# Reading an antibody interface with ferredoxin

The target, ferredoxin from Saccharospirillum: MYVLITSKPNEYQAIPGEGLSPVKQFDYFFFNKKRSVFTIAEVTGPGARVVIQEVGENGTRNSIPVKFFESFESVQAAEKELASLAQAGAMDTELVESEVA

The starting antibody Fv, heavy and light variable domains: VH: EVQLVQSGAEVKKPGESLKISCKGSGYRFAMYDIGWVRQMPGKGLEWMGFIDPNRGDTNYAPSFQGQVTISADKSISTAYLQWSSLKASDTAMYYCARRGERYSLYDIPSWGQGTLVTVSS VL: DIQMTQSPSSLSASVGDRVTITCRASQSVYNLLAWYQQKPGKAPKLLIYAASRLESGVPSRFSGSGSGTDFTLTISSLQPEDFATYYCQQSIARLYTFGQGTKVEIK

Predicted structure:
């Protein structure tokens, strides 16, 4: 079982926590500006959690159960979903695979 | 900038049909769920449901299931709220709202300006 | 459904007063809680998201605190433009839910 999670540059980072292993990552651009980073992560154990870390000195950190995130049966299903959401129009969107951390 | 522009106010009689609209711009329409919020006169805000415009999947709050239809046409970046037979109790302000970033629980909705629907005999 | 209960339903206060509104969730929503201000005939305006993060352009007299099930919106010194109805909203479930609202009136 796999989940999709989103980080927003300079605002917050969604980090695979205990019971999650990152598999692939994509940078999402809108009008050549990086808007989001999508991470596909595998659920590897019970009680899996996503950690949301706010950027900045006073940023909060929350550990949220994976049950609140959309899940997928395969990496390929998650990739297909991302590709369909990021379909390029005349001026505007690009999805670029990047290195998992 | 993100904008959600709703269709104008409606005055209707019980039993008539109605379809109101919400046009999104300044973002990739298919990337974000669009929902509808009802506010009855003098009452609070109620989420009615939402649609994923990319997949066409709808989710309704229990009290609205079977009472309205939420739909979208991503080719014109527009979501709809539709009644087949209006009741006087449908008199309310209706807002559309775009949900936050996909696959993020952390983001915030954007709101349309509202559409007043008045149903009276 | 995650139920959100606000307290009080209404309050009267004077300009300059410190106002506190509370919101309780029926189950943990972690920090995924927003506060809105609504004036008559207008769409709701976001004030606070993620329990404590101030939306851009919102005056610093507004602050939010709490996590889990208990949350607080505070207005440190009430201004004339702050007379409105305030709503909390959970955003952890796919179907969001609002509290019933708190009307803040001039004394």
């Amino acid at each position: 079982m796999y989940v999709l999670i989103t980080s927003k540059p300079n605002e917050y980072q969604a980090i695979p926590g205990e019971g999650l292993s990152p598999v692939k990552q994509f940078d999402y651009f809108f009008f050549n500006k990086k808007r989001s980073v999508f991470t596909i992560a595998e659920v590897t154990g019970p009680g899996a959690r996503v950690v949301i870390q706010e950027v900045g000195e006073n940023g909060t950190r929350n550990s949220i159960p994976v049950k609140f995130f959309e899940s997928f049966e395969s990496v390929q299903a998650a990739e297909k979903e991302l590709a369909s959401l990021a379909q390029a129009g005349a001026m505007d969107t690009e999805l670029v695979e990047s290195e998992v951390a | 900038e993100v904008q959600l522009v709703q269709s104008g106010a409606e005055v209707k009689k019980p039993g008539e049909s109605l379809k109101i609209s919400c046009k999104g711009s300044g973002y990739r329409f298919a990337m974000y769920d669009i929902g509808w919020v009802r506010q009855m006169p003098g009452k609070g805000l109620e989420w009615m449901g939402f649609i994923d415009p990319n997949r066409g999947d709808t989710n309704y709050a229990p009290s609205f299931q079977g009472q309205v239809t939420i739909s979208a046409d991503k080719s014109i970046s527009t979501a709809y709220l539709q009644w087949s037979s209006l009741k006087a109790s449908d008199t309310a302000m209706y807002y559309c709202a775009r949900r936050g970033e996909r696959y993020s629980l952390y983001d915030i909705p954007s709101w349309g300006q509202g559409t007043l629907v008045t149903v009276s005999s | 459904d995650i139920q959100m209960t606000q307290s009080p339903s209404s309050l009267s206060a004077s300009v300059g007063d410190r106002v506190t509104i509370t919101c309780r969730a029926s189950q943990s929503v972690y920090n995924l809680l927003a506060w809105y201000q609504q004036k008559p005939g207008k769409a709701p305006k976001l004030l606070i998201y993620a329990a404590s993060r101030l939306e851009s352009g919102v005056p610093s007299r507004f602050s939010g605190s709490g996590s889990g099930t208990d949350f607080t919106l505070t207005i440190s010194s009430l201004q004339p433009e702050d007379f409105a109805t305030y709503y909390c909203q959970q955003s952890i479930a796919r179907l969001y839910t609002f509290g019933q609202g708190t009307k803040v009136e001039i004394k």

The site spans target strands bearing Leu4, Thr6, Tyr12, Phe38 and Glu54, and helical residues including Phe68, Glu81 and Leu85. Binder residues are marked heavy or light and numbered sequentially along each chain, and unmarked residues are the target's. Every structure and outcome here is computed, not measured.

## CDR-H3 and the light-chain edge

Q: Heavy Glu101 hydrogen-bonds to target Ser36. What happens to predicted binding in the heavy Glu101Leu variant?

A: It likely stays put, so the starting design remains the running best. Leucine packs against Thr6, perhaps offsetting the lost hydrogen bond.

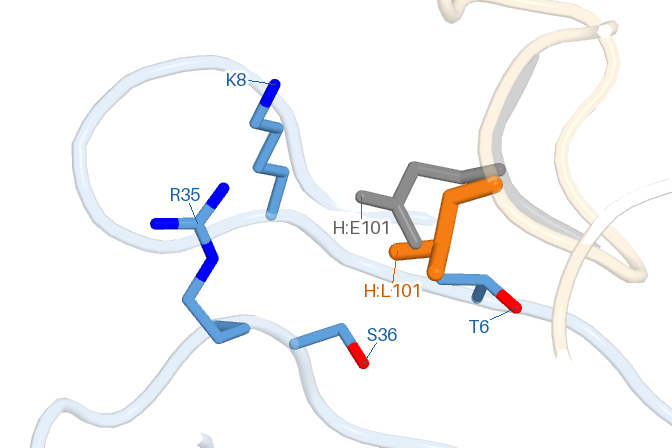
Heavy Glu101Leu near target Thr6, Lys8, Arg35 and Ser36, with the old side chain gray, the new one orange and target residues blue. Each close-up shows one of several predicted models, with close polar atoms joined by dashes; the discussion ignores those that don't recur across predictions.

Q: Light Ile92 rests against target Phe68. True or false: with light Ile92Trp, the binder is predicted to bind less well than the running best.

A: True, and the mutation is dropped. Tryptophan reaches Pro65 and Lys67 as well as Phe68, but heavy Met31 loses Tyr28 and Phe38. The bulky ring may shift the whole binder.

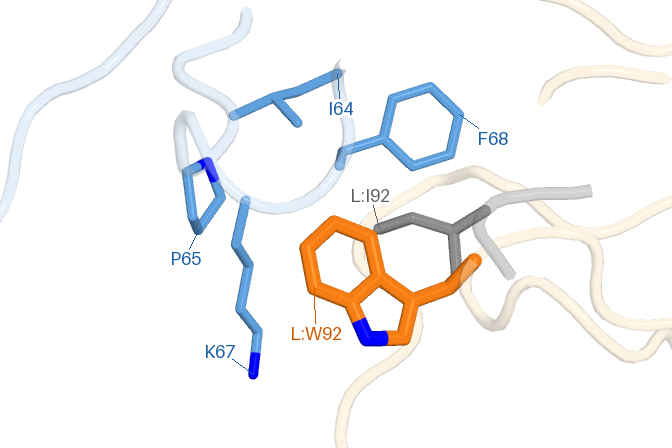
Light Ile92Trp near target Pro65, Lys67 and Phe68.

Q: Heavy Tyr103 lies against target Leu4, Ile5, Phe38, Glu70, Phe72 and Leu85, and hydrogen-bonds to Glu81 and the Thr6 backbone. Heavy Leu105 touches Ile64 and Phe69. If heavy Tyr103Leu and Leu105Ala go in, is the modelled complex more or less stable?

A: About equally stable, and the pair is set aside. The new leucine keeps Leu4, Phe38, Glu70 and the backbone bond, while alanine settles against Tyr12 and Ile52. Smaller nonpolar residues apparently suffice in this combination.

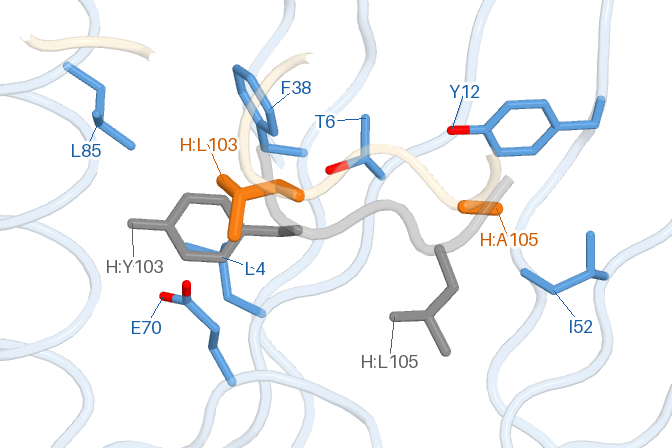
Heavy Tyr103Leu and Leu105Ala near target Leu4, Thr6, Tyr12, Phe38 and Ile52.

Q: Heavy Arg102 forms salt bridges with target Glu70 and Glu81, and its backbone bonds to Thr6. Is heavy Arg102Gln predicted to bind worse than the running best?

A: No, they're comparable, and arginine stays. Glutamine only grazes Leu85. The salt bridges seem dispensable, possibly because heavy Arg55 pairs with the same glutamates.

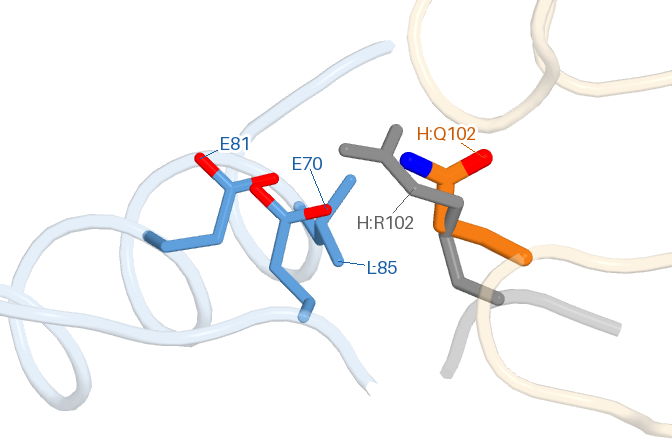
Heavy Arg102Gln near target Glu70, Glu81 and Leu85.

Q: Light Ile92 still contacts target Phe68. Should light Ile92Tyr be considered a predicted gain-of-binding variant?

A: No, it is expected to lose a great deal and is discarded. No reliable pose emerges, so there are no contacts to interpret. Together with tryptophan, it suggests that large rings fit poorly here.

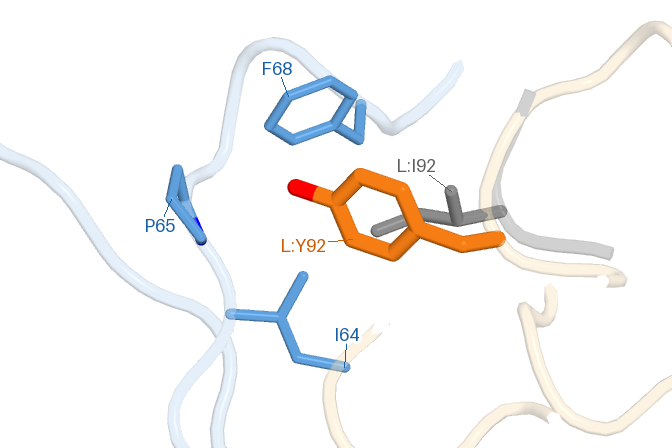
Light Ile92Tyr near target Ile64, Pro65 and Phe68.

Q: Light Arg53 lies against target Glu54 in a salt bridge. How does light Arg53Asn change predicted affinity?

A: It probably leaves it unchanged, and the running best stands. Asparagine hydrogen-bonds to Glu54, so a neutral donor appears to be enough.

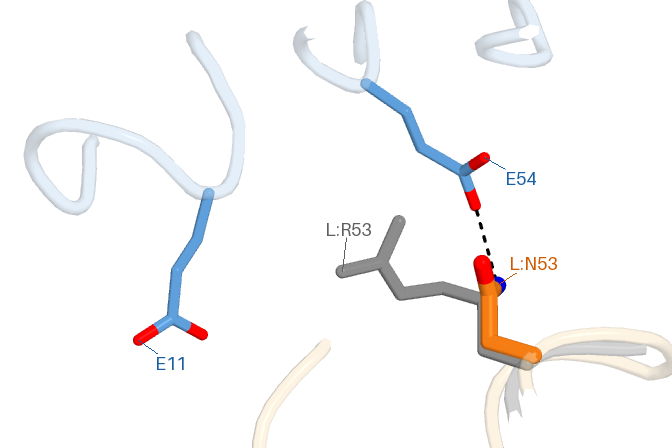
Light Arg53Asn near target Glu11 and Glu54.

## The heavy-chain loops and their light-chain neighbors

Q: Heavy Arg55 pairs with target Glu70 and Glu81, and heavy Leu105 touches Ile64 and Phe69. What happens to predicted binding with heavy Arg55Tyr and Leu105Glu?

A: It likely falls sharply, and neither is kept. The pose is too uncertain to read. Removing a positive charge beside acids and putting a negative one on a hydrophobic patch could each hurt, but this step cannot separate them.

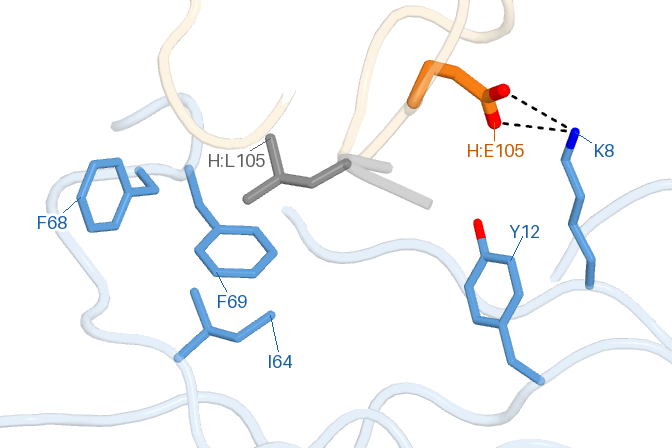
Heavy Leu105Glu near target Tyr12, Ile64, Phe68 and Phe69.

Q: Heavy Arg28 leans on target Phe30 and bonds to the Leu85 backbone, while light Ile92 meets Phe68. True or false: heavy Arg28Thr with light Ile92Met weakens predicted binding.

A: False; it is expected to bind just as well, and the running best holds. Threonine keeps Phe30 and hydrogen-bonds to Tyr28 and Thr93. Methionine keeps Phe68, its flexible chain perhaps fitting where rings struggle.

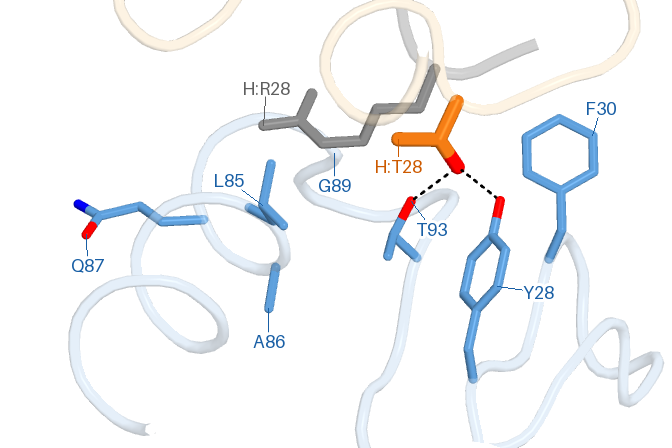
Heavy Arg28Thr near target Tyr28, Phe30, Leu85 and Thr93.

Q: Heavy Arg28 contacts target Phe30 and Leu85, and light Arg94 just brushes Glu70. If heavy Arg28Ser and light Arg94Asn go in, is the modelled complex more or less stable?

A: More stable, and this becomes the running best. Serine keeps Phe30, while asparagine has no lasting target contact. Heavy Glu101 moves from Ser36 to Lys8, and heavy Arg102 trades its salt bridges for packing on Leu85. Shorter side chains may let the loops settle differently, though neither mutation can be credited alone.

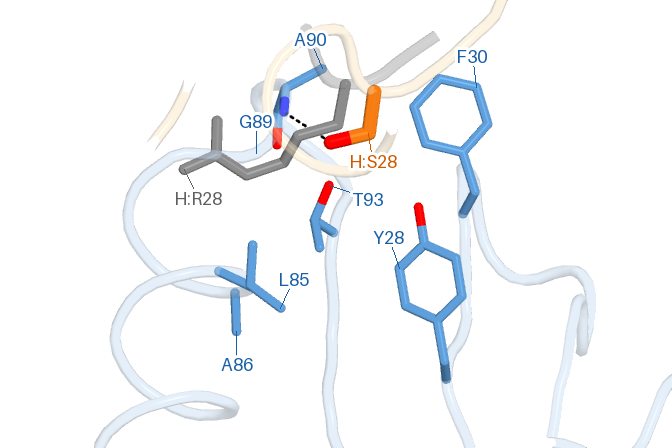
Heavy Arg28Ser near target Tyr28, Phe30, Leu85 and Thr93.

Q: Heavy Tyr103 sits among target Leu4, Ile5, Phe38, Glu70, Glu81 and Leu85, and light Arg53 pairs with Glu54. Is heavy Tyr103Asn with light Arg53Gln predicted to bind worse than the running best?

A: Yes, much worse, and both are dropped. Asparagine bonds to Glu70 and the Thr6 backbone but packs only against Leu4. Glutamine still bonds to Glu54. Since light position 53 tolerates an amide earlier, an underfilled pocket at heavy 103 is the likelier cause, though unproven.

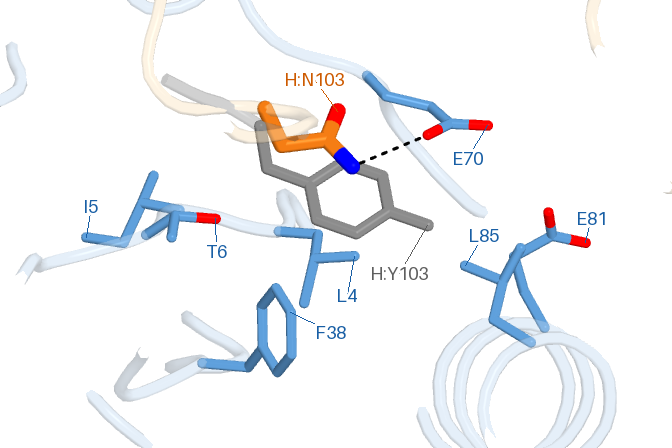
Heavy Tyr103Asn near target Leu4, Thr6, Phe38, Glu70 and Leu85.

Q: Heavy Met31 nestles against target Tyr28, Phe38 and Leu85. Should heavy Met31Phe be considered a predicted gain-of-binding variant?

A: No, the expected effect is neutral, and methionine stays. Phenylalanine keeps those partners and adds Thr93. This hydrophobic patch seems to accept either shape without rewarding extra bulk.

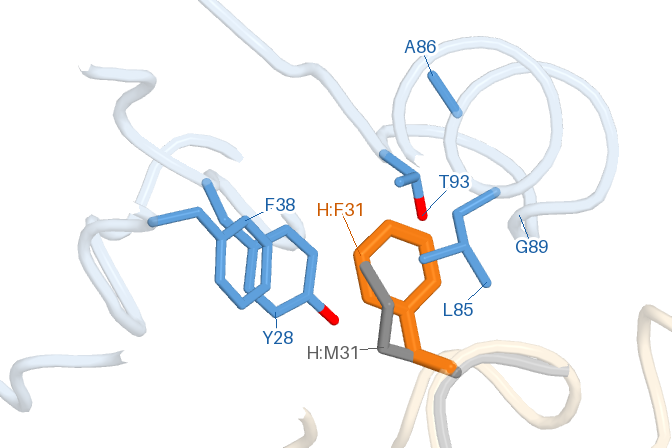
Heavy Met31Phe near target Tyr28, Phe38, Leu85 and Thr93.

Q: Heavy Tyr103 fills the pocket by target Leu4 and Phe38 and bonds to Thr6 and Glu81. How does heavy Tyr103Gln change predicted affinity?

A: It probably leaves it about the same, and tyrosine is retained. Glutamine packs against Leu4, Thr6 and Phe38, keeps a backbone bond to Thr6 and hydrogen-bonds to Glu70. Like leucine, and unlike asparagine, it reaches Phe38, suggesting that reach matters more than aromaticity.

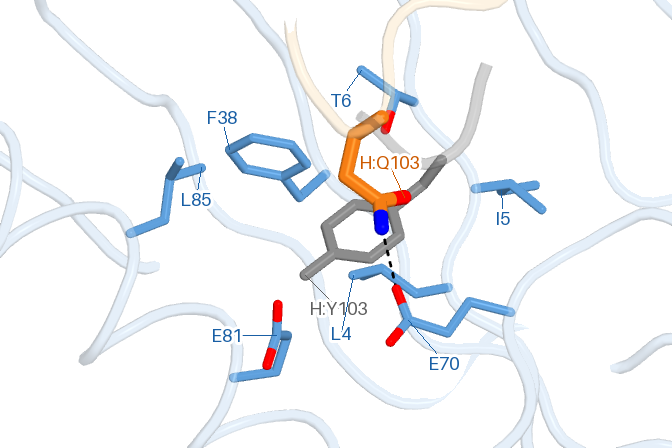
Heavy Tyr103Gln near target Leu4, Thr6, Phe38 and Glu70.

Q: Heavy Arg55 forms salt bridges with target Glu70 and Glu81. What happens to predicted binding in the heavy Arg55Lys variant?

A: It likely holds steady, as does the running best. Lysine pairs with the same glutamates, so either positive side chain appears to serve.

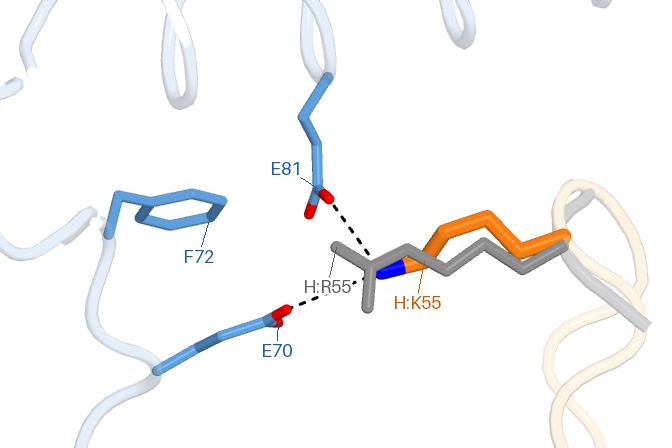
Heavy Arg55Lys near target Glu70, Phe72 and Glu81.

## CDR-H1 and CDR-H3

Q: Heavy Arg98 sits near the like-charged target Arg35. Heavy Tyr106 covers Tyr12, Ile52 and Glu54, hydrogen-bonding to the last. True or false: heavy Arg98Lys with Tyr106Val is predicted to bind less well than the running best.

A: True, and the pair is discarded. Lysine makes no consistent target contact, and valine touches only Tyr12. Losing tyrosine's broad face and hydroxyl is a plausible cause, but neither mutation is tested alone.

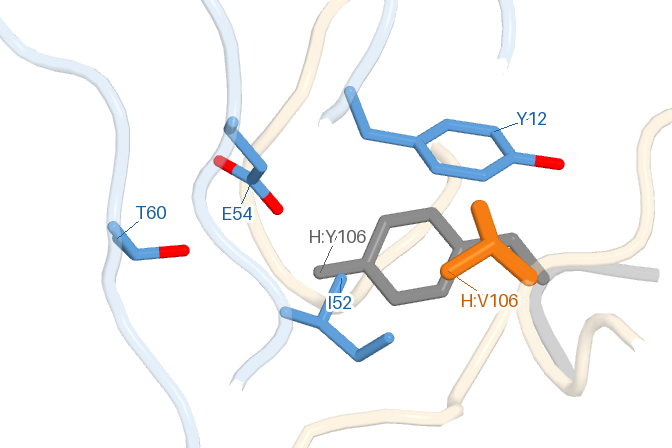
Heavy Tyr106Val near target Tyr12, Ile52 and Glu54.

Q: Heavy Tyr32 hydrogen-bonds to target Arg35. If heavy Tyr32His goes in, is the modelled complex more or less stable?

A: More stable, making this the new running best. Histidine has no persistent target contact. Heavy Ser28 gains a hydrogen bond to Thr93, while light Asn31 loses one to Asn62. These contacts do not clearly explain the gain.

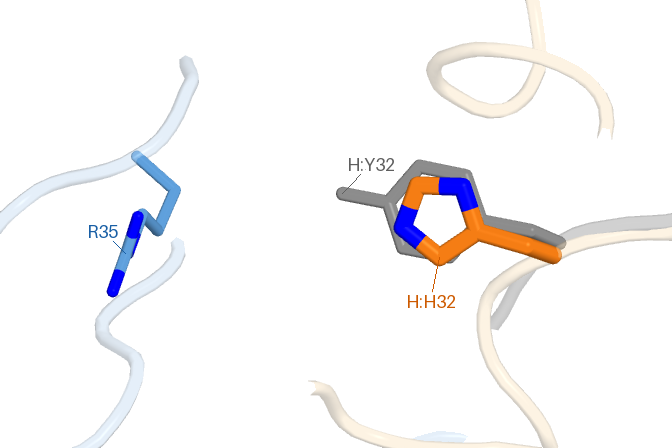
Heavy Tyr32His near target Arg35.

Q: Heavy Ser28 touches target Phe30 and bonds to Thr93, and heavy Glu101 forms a salt bridge with Lys8. Is heavy Ser28Arg with Glu101Leu predicted to bind worse than the running best?

A: Yes, far worse, so neither is kept. Arginine packs against Phe30 and Thr93 and regains the Leu85 backbone, while leucine turns to Phe38. The same leucine is neutral in the first step, when there is no Lys8 bridge to lose. That bridge may matter now, though the returning arginine could share the blame.

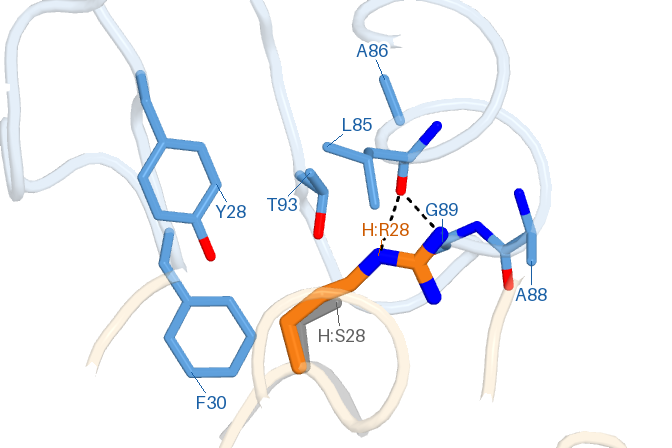
Heavy Ser28Arg near target Phe30, Leu85 and Thr93.

Q: Heavy Leu105 lies against target Ile64 and Phe69. Should heavy Leu105Tyr be considered a predicted gain-of-binding variant?

A: No, it is expected to lose binding, and leucine stays. Tyrosine contacts Ile52 and Ile64 and bonds through its backbone to Tyr12, but gives up Phe69. Heavy Glu101 and Ser104 lose their packing on Lys8 and Thr6, suggesting that the ring displaces the loop.

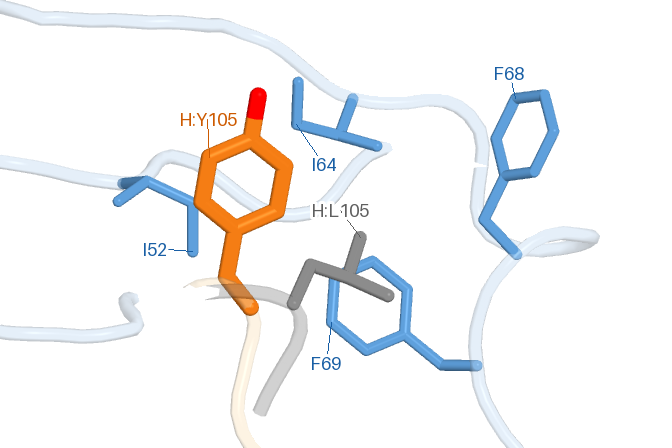
Heavy Leu105Tyr near target Ile52, Ile64 and Phe69.

Q: Heavy Glu101 pairs with target Lys8, and heavy Leu105 touches Ile64 and Phe69. How do heavy Glu101Gly and Leu105Pro together change predicted affinity?

A: They probably lower it greatly and are dropped. Glycine has no stable target contact, while proline meets Tyr12, Ile52 and Phe69. The Lys8 bridge is gone, and both residues alter backbone flexibility, so either could unsettle CDR-H3.

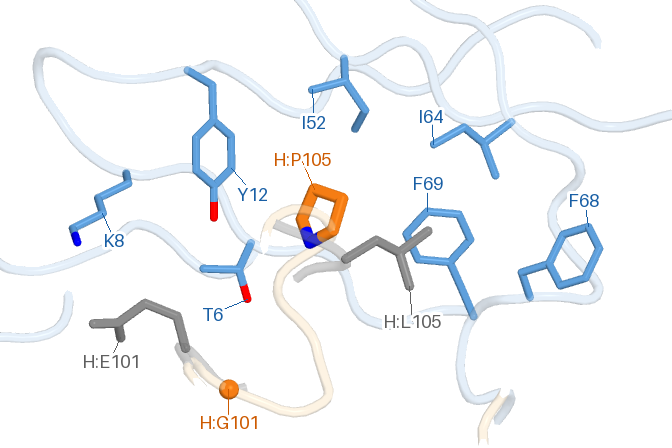
Heavy Glu101Gly and Leu105Pro near target Lys8, Tyr12, Ile52 and Phe69.

## The whole interface

The best design carries heavy Arg28Ser, heavy Tyr32His and light Arg94Asn. It is predicted to bind far better than the start, with a confidently modelled interface.

Its sequence: VH: EVQLVQSGAEVKKPGESLKISCKGSGYSFAMHDIGWVRQMPGKGLEWMGFIDPNRGDTNYAPSFQGQVTISADKSISTAYLQWSSLKASDTAMYYCARRGERYSLYDIPSWGQGTLVTVSS VL: DIQMTQSPSSLSASVGDRVTITCRASQSVYNLLAWYQQKPGKAPKLLIYAASRLESGVPSRFSGSGSGTDFTLTISSLQPEDFATYYCQQSIANLYTFGQGTKVEIK

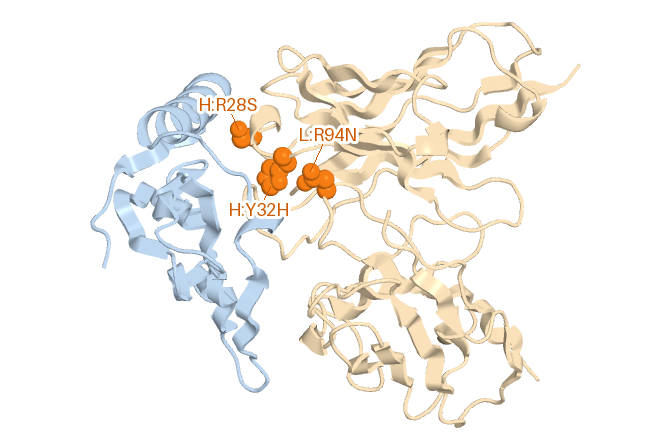
The final complex, with the target pale blue, the binder pale orange and side chains that differ from the start as orange spheres.

The predictions favor an interface centered on CDR-H3. Heavy 103 bonds to the target Thr6 backbone and seems to need a side chain that reaches Phe38. Heavy 105 suits a modest nonpolar residue near Ile64 and Phe69, heavy 106 a tyrosine across Tyr12, Ile52 and Glu54, and heavy 101 a glutamate facing Lys8.

Around that center, they favor a hydrophobic residue at heavy 31, a positive charge at heavy 55, a hydrogen-bond donor at light 53 and a nonaromatic hydrophobe at light 92. Histidine is preferred to tyrosine at heavy 32, and serine at heavy 28 does well alongside asparagine at light 94.

The models discourage large rings at light 92 and heavy 105. Less certainly, because these appear only in pairs, they argue against short side chains at heavy 103 or 106, glutamate or proline at heavy 105, and losing the charge at heavy 55 or, once it meets Lys8, at heavy 101.